The target was a PepSY domain-containing protein from Methylobacteriaceae.

Target sequence: MASGKRAAPALAALLVGMILATPARSALAPTWQRLREFQRVLEEAAKALEGRPIDAVERLDPARFRVRAGPCRLEVRIVHHPRQNPGPQLFEAIPGEPDCS

Starting minibinder, 83 residues: GNLTFRIFKNFPPAEFADGSAFLFVKLKKGVSAAEIQKEVEGMTAEEQKAELEKRGYNVLFISENPKATKRVPIVDVEKLEAQ

Computed backbone of the complex, before any changes:
Amino acid sequence: MASGKRAAPALAALLVGMILATPARSALAPTWQRLREFQRVLEEAAKALEGRPIDAVERLDPARFRVRAGPCRLEVRIVHHPRQNPGPQLFEAIPGEPDCS
Amino acid sequence: GNLTFRIFKNFPPAEFADGSAFLFVKLKKGVSAAEIQKEVEGMTAEEQKAELEKRGYNVLFISENPKATKRVPIVDVEKLEAQ
């Protein structure tokens, strides 16, 4: 049974290593990406909330944001896409359905 | 309605990088953000938002950690726009 597939810990280590190899990058790179994500979330939330004044935006985790506008709540998800060429990270901000009391 | 865009257009990215939470507010004439910051020191970001709302302010609250008690700037949007 030597032909069984094994997890490729070396490949996982390489991916983790690449992430760790870009640690404490200048605050500017992560700052710009985070700023773009918050801005995109606010833009999509404003559309979905039909112009209700937004009171709060909370980043719950890297892929989920919660937006509040008076009695309304809205979750917006971030989905990242791979890029074929160098450039800013591609992403979508996908609003869910507003929940207004 | 372009307050959110103006905040991000003018807000320095370095201050945003480590932001646990931010309270963007149009302060009343004569009120200092630094003075309010001292008055609410030690509260969580959520509590600071509630205190500002109790004082009659409309607050845009942007947060990665609403329970944070450190690095919770109160930003006077009038001064940000005057840059």
């Amino acid at each position: 049974m030597a032909s069984g597939k094994r997890a490729a810990p070396a490949l996982a280590a390489l991916l983790v290593g690449m992430i760790l190899a870009t640690p404490a990058r200048s605050a500017l790179a992560p700052t710009w990406q985070r700023l773009r994500e918050f801005q995109r979330v606010l833009e999509e939330a404003a559309k979905a909330l039909e112009g209700r004044p937004i009171d709060a935006v909370e980043r719950l985790d890297p892929a989920r944001f919660r937006v509040r506008a008076g009695p309304c709540r809205l979750e917006v998800r971030i989905v990242h896409h791979p890029r074929q060429n160098p450039g800013p990270q591609l992403f979508e901000a996908i609003p869910g359905e507003p929940d207004c009391s | 309605g372009n307050l959110t865009f103006r905040i991000f257009k003018n807000f320095p990215p370095a201050e945003f990088a480590d932001g646990s939470a931010f309270l963007f507010v149009k302060l009343k004439k004569g009120v200092s953000a630094a003075e309010i910051q001292k008055e609410v020191e030690g509260m969580t970001a959520e509590e600071q938002k509630a205190e500002l709302e109790k004082r009659g302010y409309n607050v845009l609250f942007i947060s990665e950690n609403p329970k944070a008690t450190k690095r919770v700037p109160i930003v006077d949007v009038e001064k940000l726009e005057a840059q």

All structures and binding effects described here were computed, and none was measured.

The binder bearing D18L was predicted to outperform the starting design by a wide margin. Position 18 lay in a binder loop, and neither the aspartate nor the leucine kept a steady hold on the target, so local contacts did not explain the gain. The differences appeared elsewhere. In the binder's third helix, Glu46 formed a salt bridge with target Arg68, and Lys49 came to rest against target Asp55 and paired with its charge, while binder Glu64 stopped packing against target Arg59. The swap may have acted indirectly, by changing how the binder sat. This mutant became the best design so far.

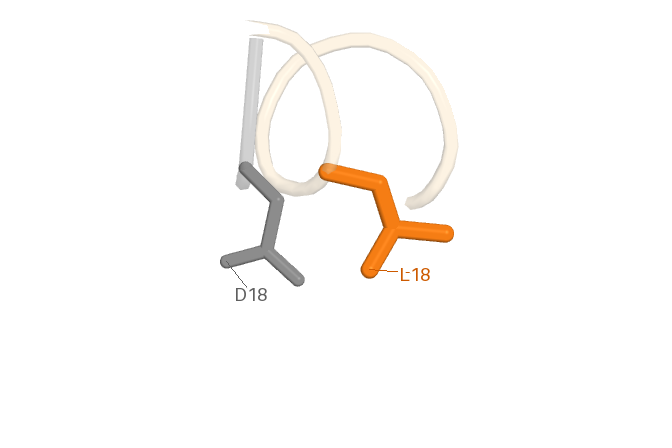
D18L, with the old side chain in gray and the new one in orange; target residues, blue in the close-ups, were too distant to be drawn here. Throughout, dashed lines are the polar contacts of just the one model drawn; the description keeps to bonds found in a majority of the models.

The affinity of the F61K/S63Y mutant was estimated to be far lower than that of the best design so far. Both positions belonged to the binder's second strand, which paired with a target strand through backbone hydrogen bonds: Phe61 to target Asp55 and Val57, and Ser63 to target Val57 and Arg59. Both also lay against target Glu58, and Phe61 covered target Ala56. The mutant could not be placed on the target with confidence. A bulky tyrosine may have crowded the paired strands, or lysine may have been a poor substitute for a nonpolar ring. Neither swap was kept.

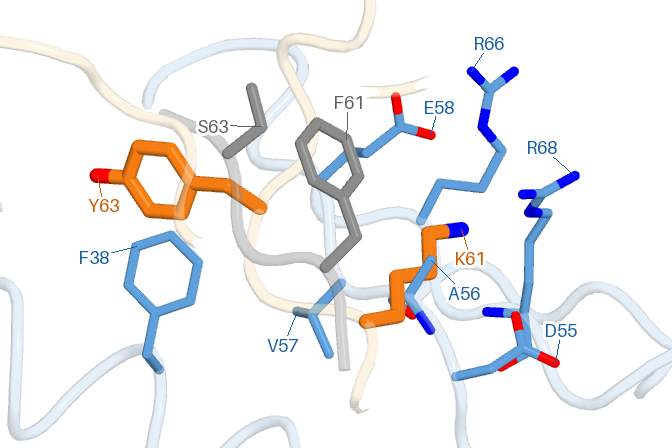
F61K and S63Y laid onto the earlier design's pose, with target Phe38, Asp55, Ala56, Val57, Glu58, Arg66 and Arg68.

By the model's reckoning, the P13F/L60R mutant was a much weaker binder than the best design so far. Binder Pro13 had nestled from its loop against Trp32 and Leu35 of the target helix, and binder Leu60, in the second strand, had rested on target Ile54, Asp55 and Ala56. No reliable arrangement emerged for the mutant. One swap traded a compact, rigid residue for a large aromatic and the other put a charge at a packing position, so either could have done the damage. Both were dropped.

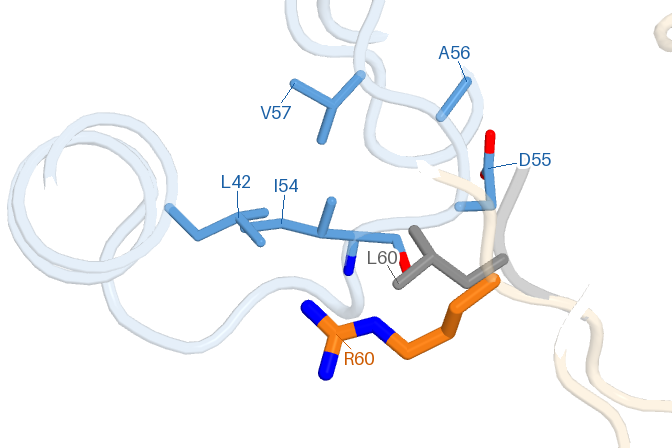
L60R superimposed on the earlier design's pose, with target Leu42, Ile54, Asp55, Ala56 and Val57.

Applied to the best design so far, V59R was predicted to be severely detrimental to binding. Binder Val59, in the loop just before the second strand, had only grazed target Ile54 and Asp55, yet with arginine there the model found no convincing complex. Such slight contacts hardly accounted for the loss. Perhaps the valine supported the binder's own structure at the entry to the strand, in a way that a long, charged side chain could not. Valine stayed.

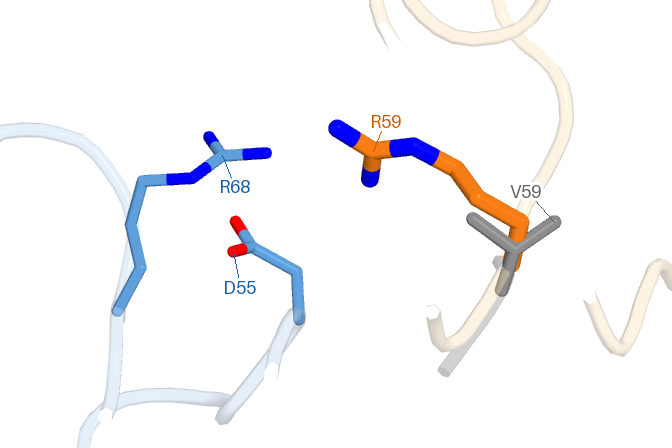
V59R, with target Asp55 and Arg68.

Together, F16M and E64D appeared to improve predicted binding. Binder Phe16 had reached from its loop across target Arg34, Leu35 and Phe38, whereas methionine met only Phe38. Nearby, binder Leu18 now settled onto target Pro30, Thr31 and Arg34, and binder Ala17 let go of Thr31. In the loop after the second strand, Asp64 preserved the glutamate's packing against target Arg34 and Phe38 and its salt bridge to Arg34, and added a bridge to target Arg59. A carboxylate shared between two arginines was a plausible source of the gain, as was the newly seated leucine, but neither swap could be credited alone. Both were carried forward.

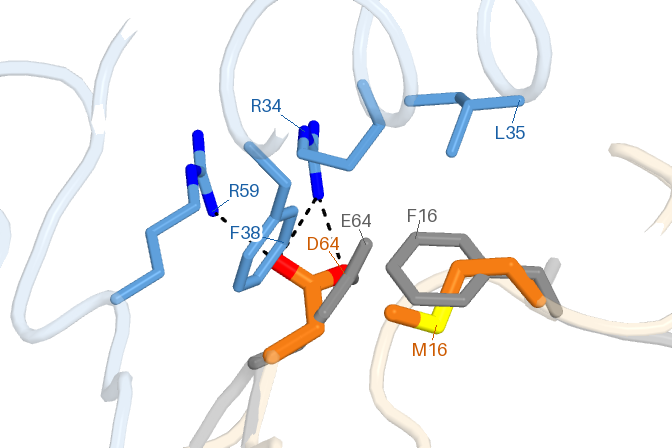
F16M and E64D, with target Arg34, Leu35, Phe38 and Arg59.

For F11V with E46Q, the affinity prediction was a steep decline from the best design so far. Binder Phe11, a loop residue, had made no lasting contact with the target. Binder Glu46 had bridged to target Arg68 while sitting near the like charge of target Glu58, and a neutral glutamine would have given up both the attraction and the repulsion. The mutant had no dependable placement. The lost salt bridge may have mattered, or shrinking Phe11 may have loosened the binder's own packing. Neither swap was retained.

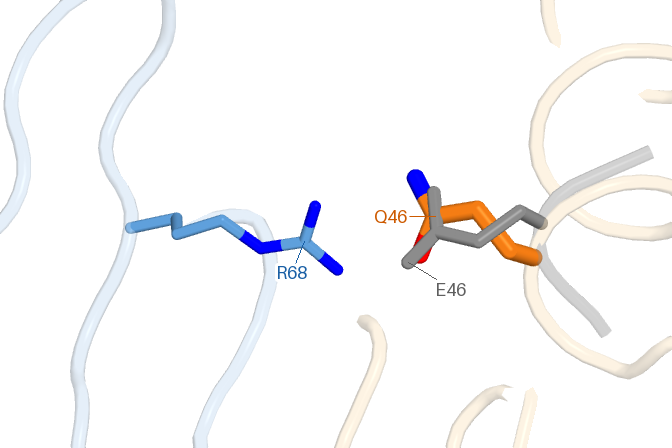
E46Q laid onto the earlier design's pose, with target Arg68.

The binder bearing F8I and P66A was predicted to perform much like the best design so far. In the binder's first helix, Phe8 had touched target Leu35, Phe38, Gln39 and Leu42, and isoleucine kept only Gln39 and Leu42. In a binder loop, Ala66 leaned on target Leu60 as the proline had, and binder Glu46 was no longer close to target Glu58. A smaller hydrophobic residue thus seemed adequate at position 8, at least in this pairing. With nothing gained, the swaps were set aside.

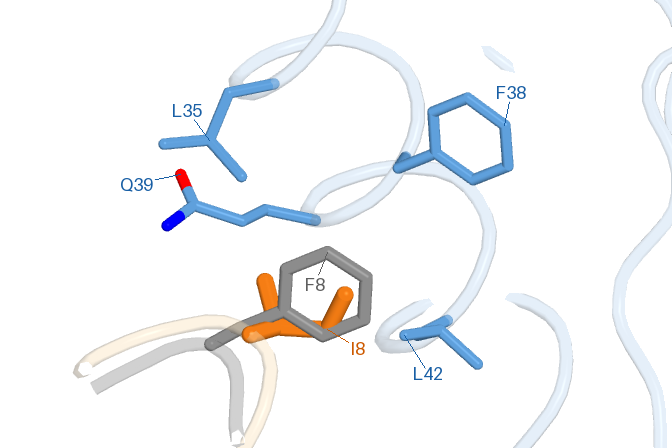
F8I, with target Leu35, Phe38, Gln39 and Leu42.

The L18N/D64E mutant's affinity was estimated to be lower than that of the best design so far. Asparagine gave up the leucine's contacts with target Pro30, Thr31 and Arg34 and found no steady replacement. Binder Glu64 kept the same partners as aspartate, including the salt bridges to target Arg34 and Arg59, so either acid could reach both arginines. Binder Pro66 also left target Leu60, and binder Glu46 drew away from target Glu58. The contacts pointed more toward position 18, though they did not exclude a cost from the longer acid. Leu18 and Asp64 remained.

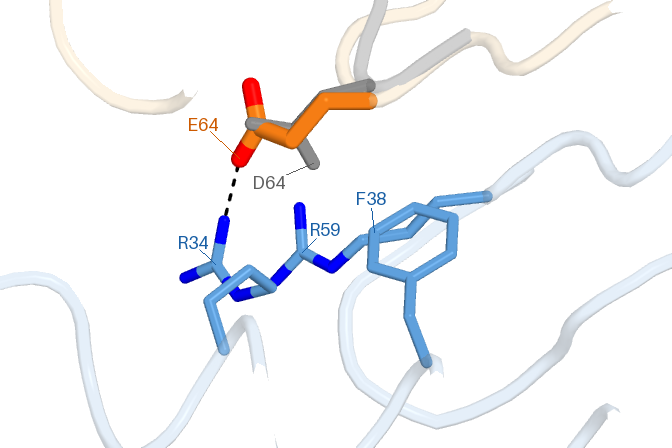
D64E, with target Arg34, Phe38 and Arg59.

The model judged the L60K/S63H mutant a far weaker binder than the best design so far. Binder Leu60 had lain along target Ile54, Asp55 and Ala56, and binder Ser63 had made backbone hydrogen bonds to target Val57 and Arg59. The mutant's position on the target was uncertain. Backbone bonds do not require a particular side chain, but they do require close approach, which a histidine ring may have obstructed. Lysine may equally have spoiled the leucine's packing. Both swaps were discarded.

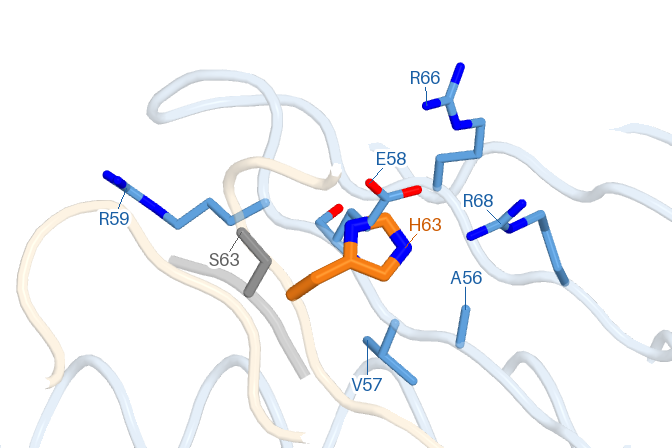
S63H superimposed on the earlier design's pose, with target Ala56, Val57, Glu58, Arg59, Arg66 and Arg68.

Introduced alone, T4L was predicted to be neutral for binding. Thr4, in the binder's first helix, had touched target Leu42 and Ile54, but leucine made no persistent contact despite being more hydrophobic. The close approach of binder Glu46 to target Glu58 also disappeared. The threonine's contacts probably contributed little, and the best design so far stood unchanged.

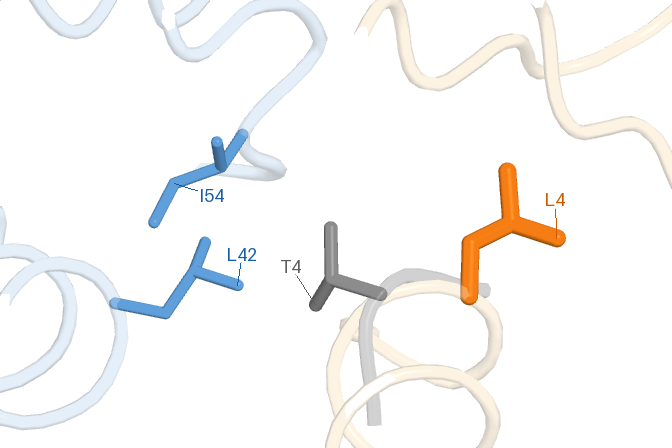
T4L, with target Leu42 and Ile54.

L18Q appeared to impair predicted binding severely. Binder Leu18 had covered target Pro30, Thr31 and Arg34, and with glutamine in its place no trustworthy complex was obtained. A neutral amide may have suited this patch poorly, offering neither a hydrophobic tip nor a charge to pair with the arginine. Leucine was kept.

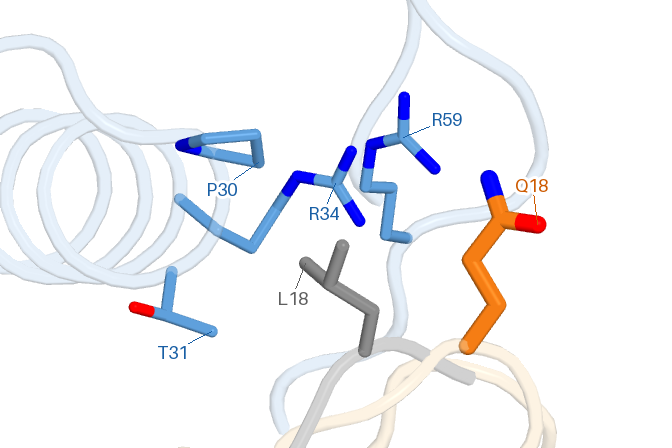
L18Q laid onto the earlier design's pose, with target Pro30, Thr31, Arg34 and Arg59.

For L18D, the affinity prediction showed no real departure from the best design so far. Aspartate surrendered the packing against target Pro30, Thr31 and Arg34 but formed a salt bridge with Arg34, which may have compensated. Binder Glu46 again moved clear of target Glu58. In the starting design the same aspartate had lacked a steady partner and fared far worse than leucine, so its value seemed to depend on the background, which now included Met16 and Asp64. The swap was not adopted.

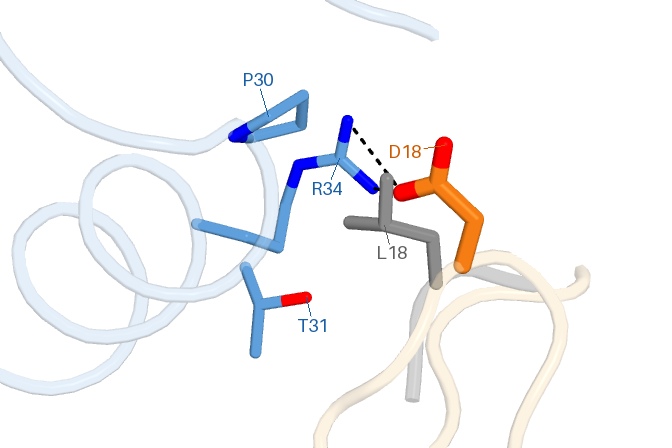
L18D, with target Pro30, Thr31 and Arg34.

The binder bearing M16F and F61M was predicted to outperform the best design so far. The restored Phe16 again spanned target Arg34, Leu35 and Phe38, where methionine had reached only Phe38. In the second strand, Met61 preserved the backbone hydrogen bonds to target Asp55 and Val57 and the packing against target Ala56 and Glu58. Broader coverage of the helix, with Leu18 now seated alongside, was the visible difference, although a flexible methionine may also have fitted the strand better. Their shares could not be separated, and both swaps were carried forward.

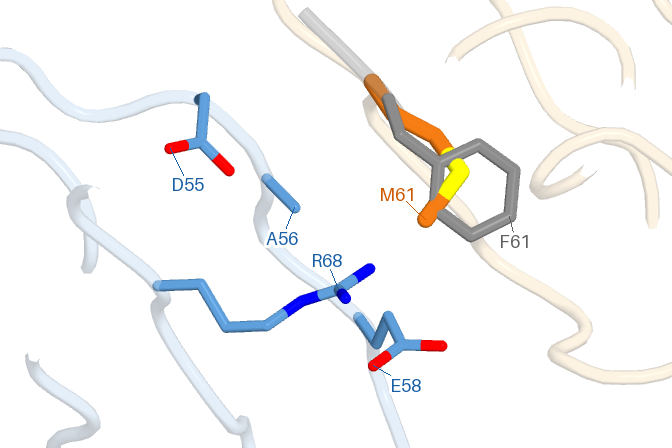
F61M, with target Asp55, Ala56, Glu58 and Arg68.

The estimated affinity of the F16Y/L18F mutant fell below that of the best design so far. Binder Tyr16 held on to target Arg34 and Phe38 but lost Leu35, as did binder Pro13. Phe18 kept none of the leucine's contacts with target Pro30, Thr31 and Arg34. Two larger side chains thus covered less of the helix, suggesting that the added hydroxyl, the new ring or both kept the loop from lying snugly. Neither was kept.

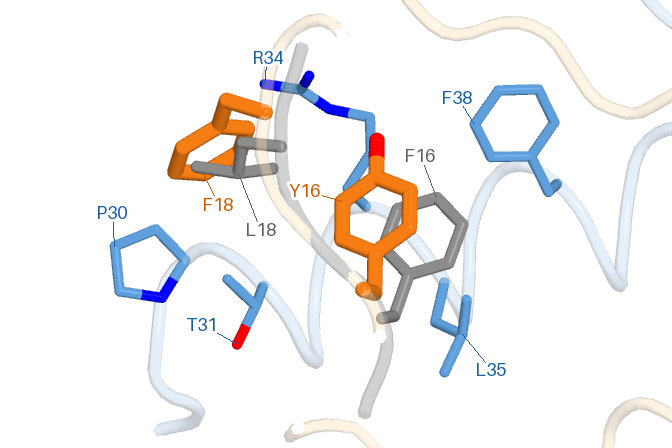
F16Y and L18F, with target Pro30, Thr31, Arg34, Leu35 and Phe38.

By the model's reckoning, the K49F/I62V mutant bound more weakly than the best design so far. Phe49, in the binder's third helix, still touched target Asp55 but could not replace the lysine's salt bridge. In the second strand, Val62 met target Phe38 and Val57 as isoleucine had, with less bulk to fill the space. Farther off, binder Leu18 lost its contacts, while binder Ala17 regained target Thr31 and the backbone of binder Phe8 made a hydrogen bond to target Gln39. The missing charge pair, looser packing or the shifted loop could each have contributed, and the swaps were dropped.

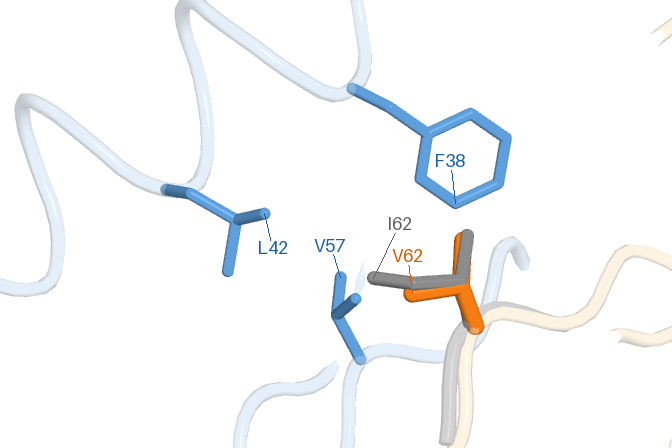
I62V, with target Phe38, Leu42 and Val57.

Applied together, K49N and S63H were predicted to be strongly detrimental to binding. Asparagine lacked the charge with which binder Lys49 had engaged target Asp55, and histidine put a ring where the small binder Ser63 had paired with target Val57 and Arg59, beside Glu58. The model could not settle on a binding arrangement. Every mutant with a large residue at position 63 had fared very badly, consistent with crowding, although each carried a second swap. Neither change was taken up.

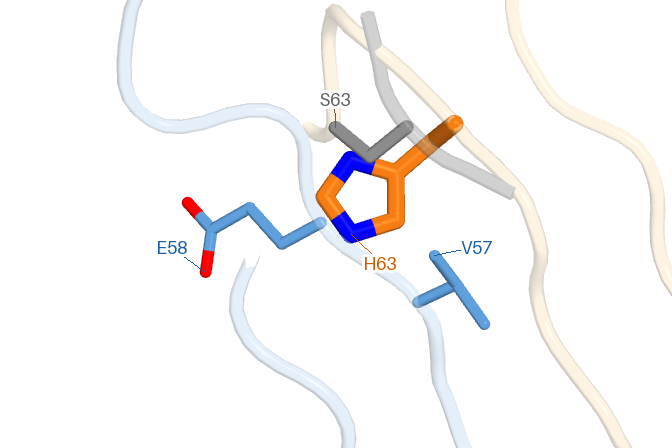
S63H, with target Val57 and Glu58.

The best design overall was the M16F/F61M mutant, which was confidently placed on the target and predicted to bind far better than the start. With Phe16 restored, its net changes were D18L, F61M and E64D.

Final sequence: GNLTFRIFKNFPPAEFALGSAFLFVKLKKGVSAAEIQKEVEGMTAEEQKAELEKRGYNVLMISDNPKATKRVPIVDVEKLEAQ

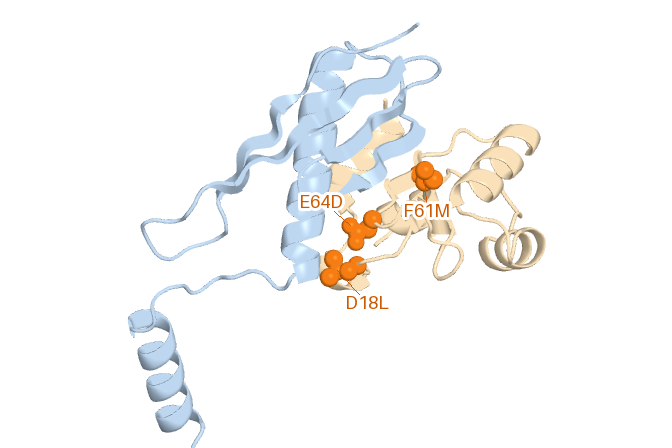
The whole final complex, with the target in pale blue, the binder in pale orange and the side chains changed by D18L, F61M and E64D as orange spheres.

The predictions favored a binder that paired with the target's strand while covering its helix. Binder residues 60 to 63 carried the pairing, with backbone hydrogen bonds to target Asp55, Val57 and Arg59. The preferred side chains were leucine at 60, methionine or phenylalanine at 61, isoleucine at 62 against target Phe38 and Val57, and a small serine at 63. Over the helix, the favored set was nonpolar: binder Pro13 on target Trp32 and Leu35, Phe16 across target Arg34, Leu35 and Phe38, and Leu18 on target Pro30, Thr31 and Arg34, though aspartate matched that leucine in one background. Complementary charges completed the interface, with an acid at binder position 64 for target Arg34, binder Lys49 for target Asp55 and binder Glu46 for target Arg68. Binder positions 4 and 8 tolerated the aliphatic replacements tried.

The predictions argued most directly against arginine at binder position 59 and glutamine at 18, each tested alone. On the less certain evidence of paired swaps, they also disfavored rings at 63, positive charges at 60 or 61, larger side chains at 13, 16 or 18, and removal of the charges at 46 or 49.